# Mutating a helical minibinder against aldose 1-epimerase

The binder covers a patch of aldose 1-epimerase formed by short strands, neighbouring loops and a little helix, where aromatic side chains lie among charged ones. It is a three-helix minibinder of 76 residues.

Target sequence: MAIRLDNGQLRLVVAPELGGCVVRFDALTAAGPLPLFRPGSETDDDPNKMGLYPLLPWSNRISDGGFDWRGRHYSLVANLAGEPLPIHGDGWQQAWQVEHQGQTELRLGLCSSWQPPFDYRAVLMYRLEEGSLTVELMLTHLGDIPAPYGLGLHPWFPRSADVRLEAPVDGVWEVDAEQLPTRWRRMEADDSWNFAVAASLPAGRIDNLFTGWNGQALLSWPERGIALDVTTLPNLSRYLLFSPGENADFFCFEPVSHDVDAHHFPDPTAQGLVELQRGQSLRQQWRFWLSEATR

Starting binder: MTKEERERIRRDLERLGGPDAVQEYLKRILKRLQKALAALESGDGEEGDEEQKAKIRQAIKDVKADLEVLAALEEQ

Computed backbone of the complex, before any changes:
Amino acid sequence: MAIRLDNGQLRLVVAPELGGCVVRFDALTAAGPLPLFRPGSETDDDPNKMGLYPLLPWSNRISDGGFDWRGRHYSLVANLAGEPLPIHGDGWQQAWQVEHQGQTELRLGLCSSWQPPFDYRAVLMYRLEEGSLTVELMLTHLGDIPAPYGLGLHPWFPRSADVRLEAPVDGVWEVDAEQLPTRWRRMEADDSWNFAVAASLPAGRIDNLFTGWNGQALLSWPERGIALDVTTLPNLSRYLLFSPGENADFFCFEPVSHDVDAHHFPDPTAQGLVELQRGQSLRQQWRFWLSEATR
Amino acid sequence: MTKEERERIRRDLERLGGPDAVQEYLKRILKRLQKALAALESGDGEEGDEEQKAKIRQAIKDVKADLEVLAALEEQ
């Protein structure tokens, strides 16, 4: 059953039973709702057709179908049809329980032990406040064996020819055919993937993790006269950009805490994963601030 | 490599977890790419396979070049 938050300026529709995802996020205007995320449908049951879903206990792919941790191997089940590698953890595919519902705030809870070493409790909070949406995740490890965790969001944004992205980075990971990182390259001033200054999305496909980010971005649609400022607390240093190409009606800008396949680096915590002992918690907040953009 | 290029590369690597961590990951990826190429080379030879093989060969070349840069940075 979908839940609606409305503060008179913004409206959020959430599907707790479908990964706690956001179905729609709209600005309320005299001409009607103006979508800020790619709008989904309450009759769909696929989180990948919605506006946003949470990423926990990790984001993106883990190679080789699992990883080693503290001297033991953990095999993971591939969890998305058509994708041979485990991806995005399980939070986006689980039913979340409603713990609190107000007119402008929603708090969801999840307990999950679907695959070792992950055994956790999480709280997902949505809050509307004037022209902003705050999303917060807090994850607590419940297992006896310490485990590596990461948090992220997977929002889907409307794509029109006028969209601009400003999100400065130091570099980007190139990928192989399985979308696993192969080489890091520095972001140079003349690179068409350089978003140090607000720029259009290139016509070609991008599906890559960008690094050295300061945790703040601006997305703008000048023909609609609007922009979204994205901030993170603590500041995140990584995001995924998924732009299928100029003919798509969406793109994804995914602020995340760790590198793709970080579990297979020699020191996964240097790649942004956080090892939690039983009872320890990891918290991340994202905010989307609606503002005006000049044409 | 110039001294300035070496220092810039070292700073970049530190943000990625350090040169040893990046080197170990690249060696792992190199092995994966080499296995993927070998599997395609034993296949039917469809035209799509030839484009995929060419991409894998280029990726292997790029990873090997990156490993050579990392090895050069270990010089004093």

All structures and outcomes here are model predictions, untested by experiment. Each step mutates the working design, the best so far, and is compared with it.

## 1. E24L, R28T and D62F

Once E24L, R28T and D62F are made, the predicted interaction is undermined. On binder helix 2, R28 forms hydrogen bonds to target S63 and H264 and a salt bridge to target D64, whereas the short threonine only grazes the surface. Binder L24 keeps its contact with target P266, and F62 scarcely reaches target R183. Losing the arginine is a plausible cause, though it is not isolated. The starting design stays.

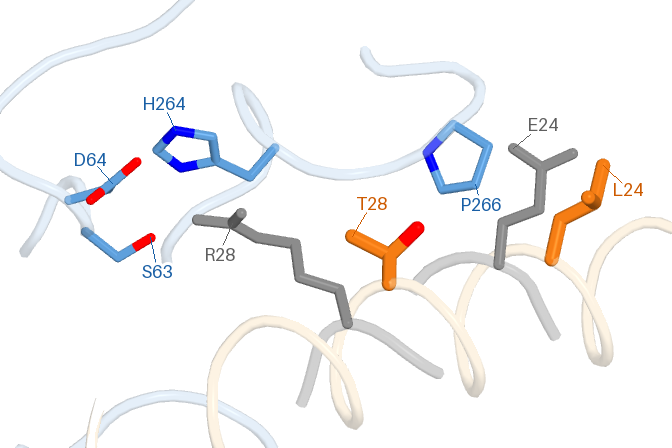
R28T and E24L near target S63, D64, H264 and P266, with old side chains gray, new ones orange and target residues blue. Only one of the repeated predictions is pictured each time, with dashes for its possible hydrogen bonds; only those that persist from model to model count as bonds in the text.

## 2. R32P

On this prediction, R32P would make binding much weaker. Binder R32 bonds to target S63 and D64 and lies against L180, but the mutant cannot be placed reliably. Proline removes the charge and probably disrupts helix 2, so either effect could be responsible. It is discarded.

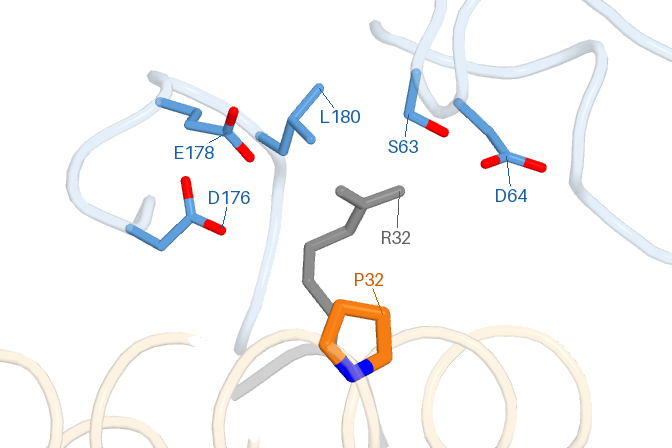
R32P beside target S63, D64 and L180.

## 3. L33F and D62N

The variant with L33F and D62N is predicted to bind far worse and is dropped. Binder L33 originally just brushes target D176, while binder D62 rests on target R183 near the like-charged E174. The mutant's placement is too uncertain for contacts to explain the loss.

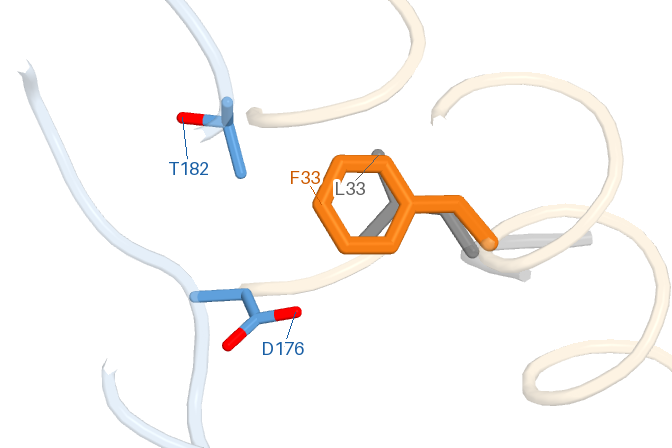
L33F with target D176 and T182.

## 4. D12F and R15Y

Our model suggests that D12F and R15Y enhance recognition of the target. These helix 1 positions give up salt bridges to target R186 and D170, respectively, and the binder shifts. Its F12 now packs against target W173 and W184. Its Y15 meets target W173 and T211 and hydrogen-bonds to R238 and D259. Broad rings appear to suit this tryptophan-rich surface, and both mutations are carried forward.

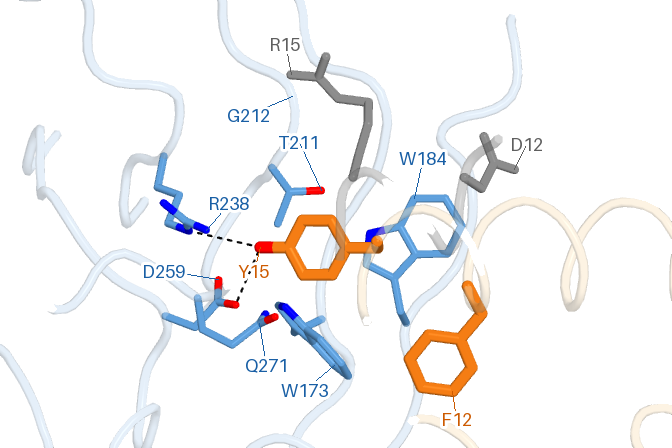
R15Y and D12F among target W173, W184, T211, R238 and D259.

## 5. Y25F

With Y25F, the modelled complex holds about as well as before. The binder's ring still sits against target W173, F265 and P266, but loses its hydrogen bonds to the backbone of target P181 and T182. The hydroxyl therefore seems to add little net benefit. The working design keeps tyrosine.

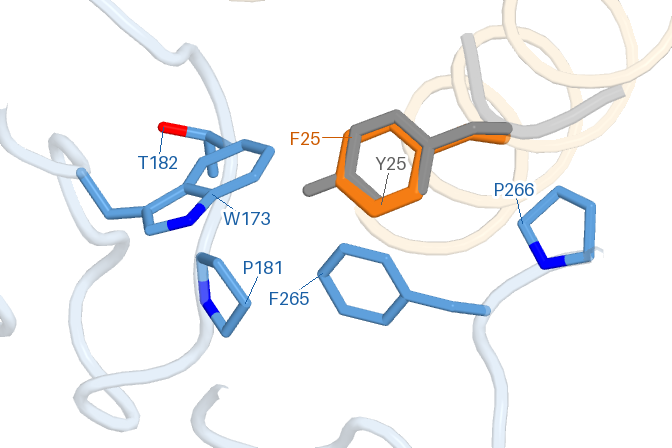
Y25F amid target W173, P181, T182, F265 and P266.

## 6. R8E and L33F

With R8E and L33F on the binder, predicted affinity roughly matches the working design. Glutamate turns a like-charge encounter with target R183 into a salt bridge, and binder F33 reaches target T182. Binder Y15, however, loses its bond to target R238. Neither mutation is kept, although L33F appears tolerable here, unlike in the combination of step 3.

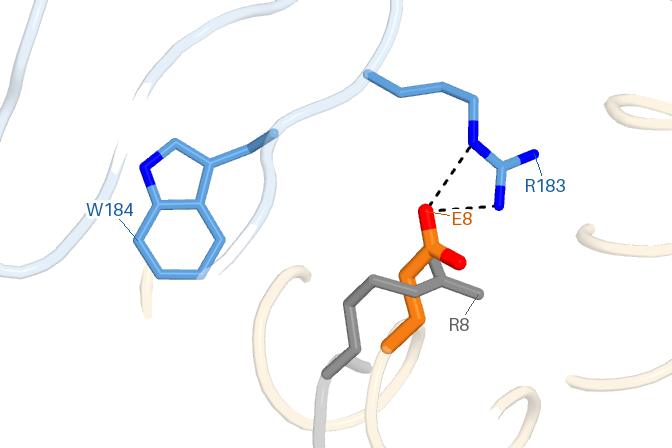
R8E next to target R183 and W184.

## 7. L16F and E24M

Once L16F and E24M are introduced, the computed interaction weakens. Binder position 16 extends its packing from target F265 to W173 and P266, while position 24 loses its steady contact with P266. That loss or crowding by the larger ring might be responsible. Both are set aside.

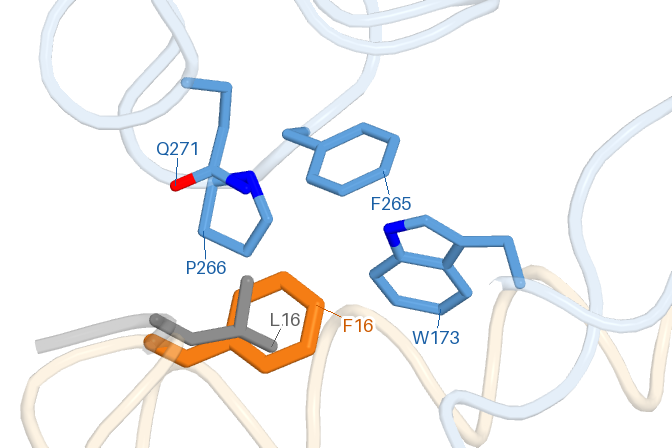
L16F facing target W173, F265 and P266.

## 8. Q52I and D66E

On this prediction, Q52I and D66E, both in helix 3, would make binding weaker. The longer glutamate retains the salt bridge to target R183 and adds packing, while isoleucine loses a glancing contact with target A177. Elsewhere, binder Y15 and Y25 lose hydrogen bonds to target R238 and T182, respectively, perhaps reflecting a less favorable fit. The pair is rejected.

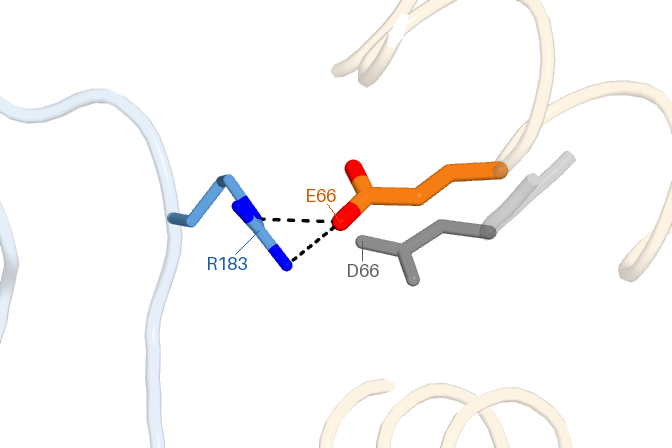
D66E opposite target R183.

## 9. R11D

The R11D variant is predicted to bind better than the working design. The binder's arginine lies against target W184, close to the positive R186. Aspartate keeps the tryptophan contact and forms a salt bridge with R186. Turning repulsion into attraction probably explains the gain, which comes even though binder Y15 loses its bond to target R238 and binder D62 its bridge to target R183. R11D is adopted.

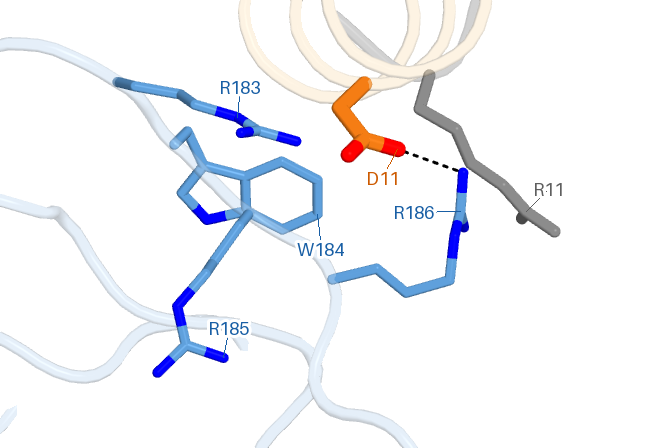
R11D near target W184 and R186, with the old binder superimposed on the new pose.

## 10. R8K and F12L

Our model suggests that R8K and F12L hardly affect recognition. Lysine stays against target R183 with the same charge, and leucine keeps the packing on target W173 while losing R183. A nonpolar side chain may thus suffice at binder position 12, without a ring. The working design is unchanged.

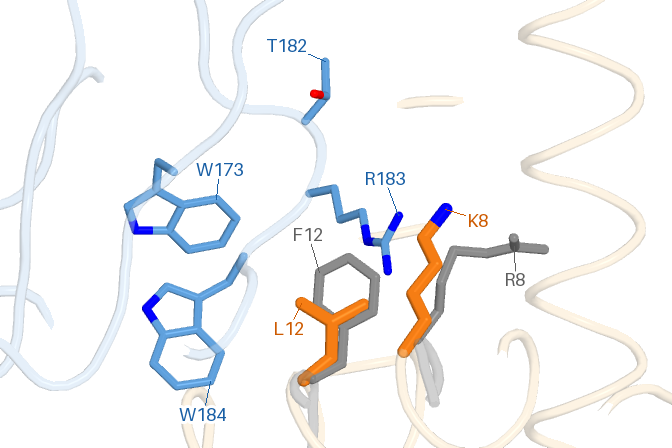
F12L and R8K beside target W173, R183 and W184.

## 11. R8H and Y25R

Owing to R8H and Y25R, the modelled complex weakens. Histidine gains a hydrogen bond to target R183. Binder R25 forms a salt bridge with target D261 but gives up the tyrosine's packing on W173 and P266. The new polar bonds apparently cannot replace a ring in this largely nonpolar spot, and neither mutation is retained.

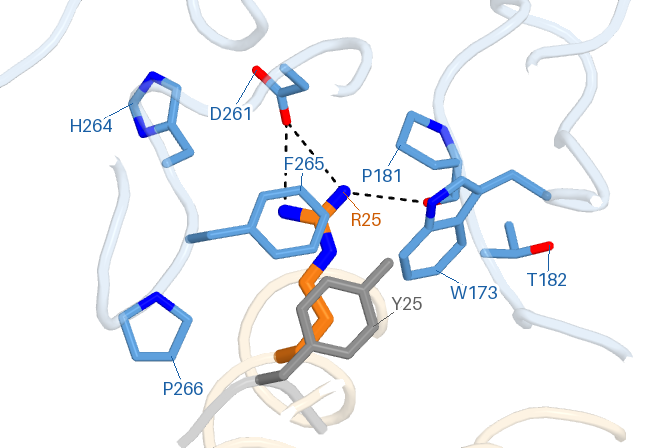
Y25R among target W173, D261, F265 and P266.

## 12. Y25F and I29T

With Y25F and I29T on the binder, predicted affinity increases. Phenylalanine replaces the backbone hydrogen bonds to target P181 and T182 with packing, and threonine settles against T182, where isoleucine only skimmed P181. Salt bridges also form from binder R28 to target D261 and from binder D62 to target R183. Y25F alone was neutral in step 5, which points to I29T or the pairing, although R11D has since been added. Both join the working design.

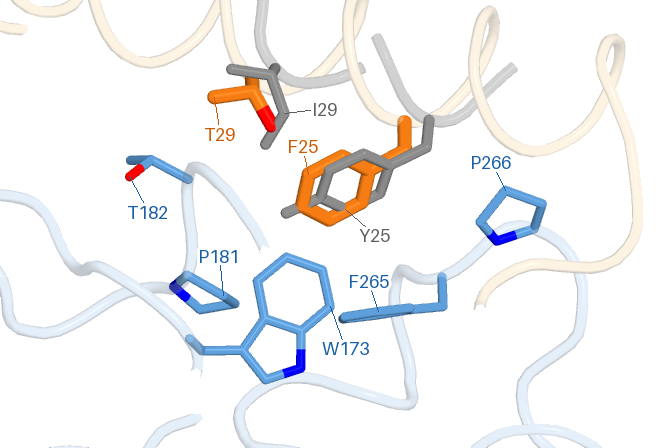
Y25F and I29T against target W173, P181, T182 and F265.

## 13. D11Y, Y15E and E24I

Once D11Y, Y15E and E24I are made, the predicted interaction is severely undermined. Binder position 11 loses its salt bridge to target R186. Binder position 15 loses its packing on target W173 and T211, and places a negative charge beside D259, its former hydrogen-bond partner. Binder I24 still touches target P266. The helix 1 changes are the likelier causes, and all three are discarded.

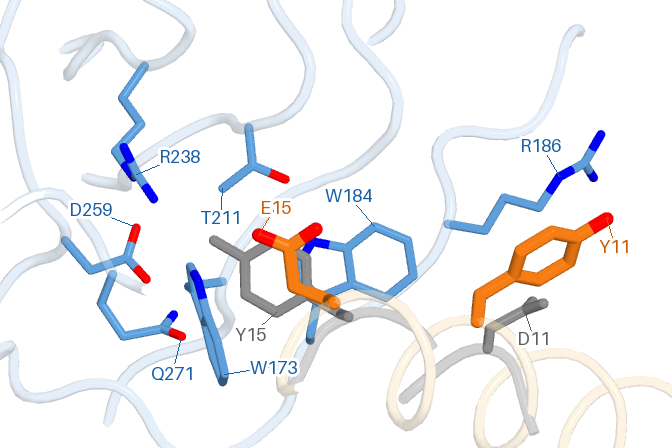
Y15E and D11Y near target W173, W184, R186 and D259.

## 14. V22T, A36F and I56T

On this prediction, V22T, A36F and I56T would make binding stronger. None of these binder positions previously has a steady target contact. F36 now reaches target E178, T56 lightly touches target A177, and T22 stays out of contact. Binder K55 also gains packing on target A177. The larger ring may usefully widen the interface, but its share is unknown. All three are carried forward.

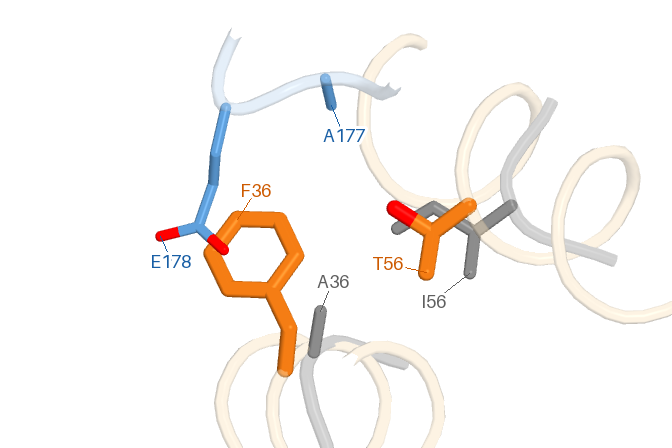
A36F and I56T by target A177 and E178.

## 15. R8M, A21K and E24R

The variant with R8M, A21K and E24R is predicted to bind about as well as the working design. Methionine packs on target R183 without repulsion, lysine adds a salt bridge to target D267, and binder positions 21 and 24 still touch target P266. The contacts do not explain the lack of gain, and the mutations are not kept.

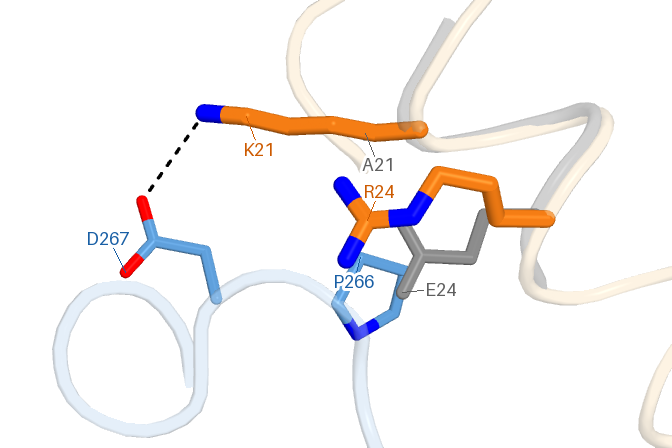
A21K and E24R alongside target P266 and D267.

## 16. V63A

Our model suggests that V63A leaves recognition essentially unaffected. The binder's valine makes only marginal contact with target T182, so alanine presumably has little to lose. Valine stays.

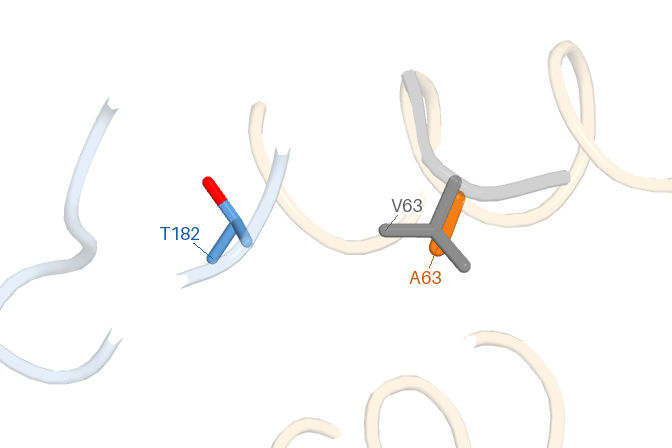
V63A near target T182.

## 17. K55S

With K55S, the modelled complex remains about as stable. The lysine lies on target D176 and A177, whereas serine scarcely reaches A177. Binder F36 gains contact with that alanine, which may compensate. Lysine is retained.

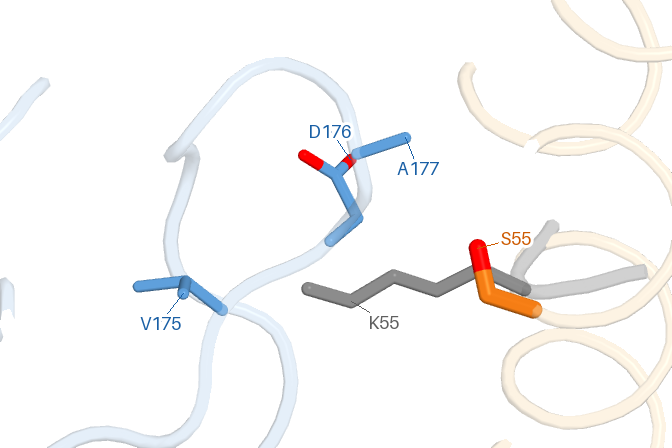
K55S beside target D176 and A177.

## The resulting design

The best design comes from step 14 and carries R11D, D12F, R15Y, V22T, Y25F, I29T, A36F and I56T. It is predicted to bind far better than the start, with a confidently modelled interface.

Final binder: MTKEERERIRDFLEYLGGPDATQEFLKRTLKRLQKFLAALESGDGEEGDEEQKAKTRQAIKDVKADLEVLAALEEQ

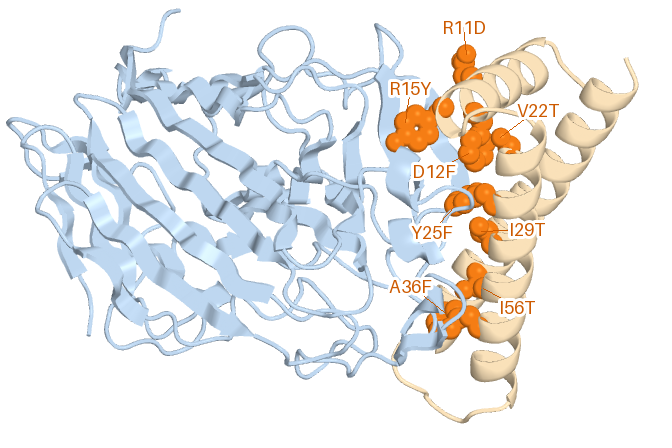
The whole final complex, with the target pale blue, the binder pale orange and side chains that differ from the start as orange spheres.

## What the target wants from a binder

The predictions favor a nonpolar centre over target W173, W184, F265 and P266. On the binder, this means phenylalanine or leucine at 12, leucine at 16 and an aromatic ring at 25, with a tyrosine at 15 that also bonds to target D259. Binder T29 against target T182 and F36 against target E178 accompany gains, though neither is tested alone.

Around this centre, the predictions favor complementary charges. An acid at binder position 11, facing target R186, has the clearest support. Binder D62 and D66 pair with target R183, while binder R28 and R32 meet target D64, D261 and D176. Binder positions 8, 55 and 63 appear tolerant, and extra salt bridges do not reliably help.

The model disfavors proline at binder position 32 and, with less certainty because other mutations accompany them, a short side chain at 28, arginine at 25 and an acid at 15.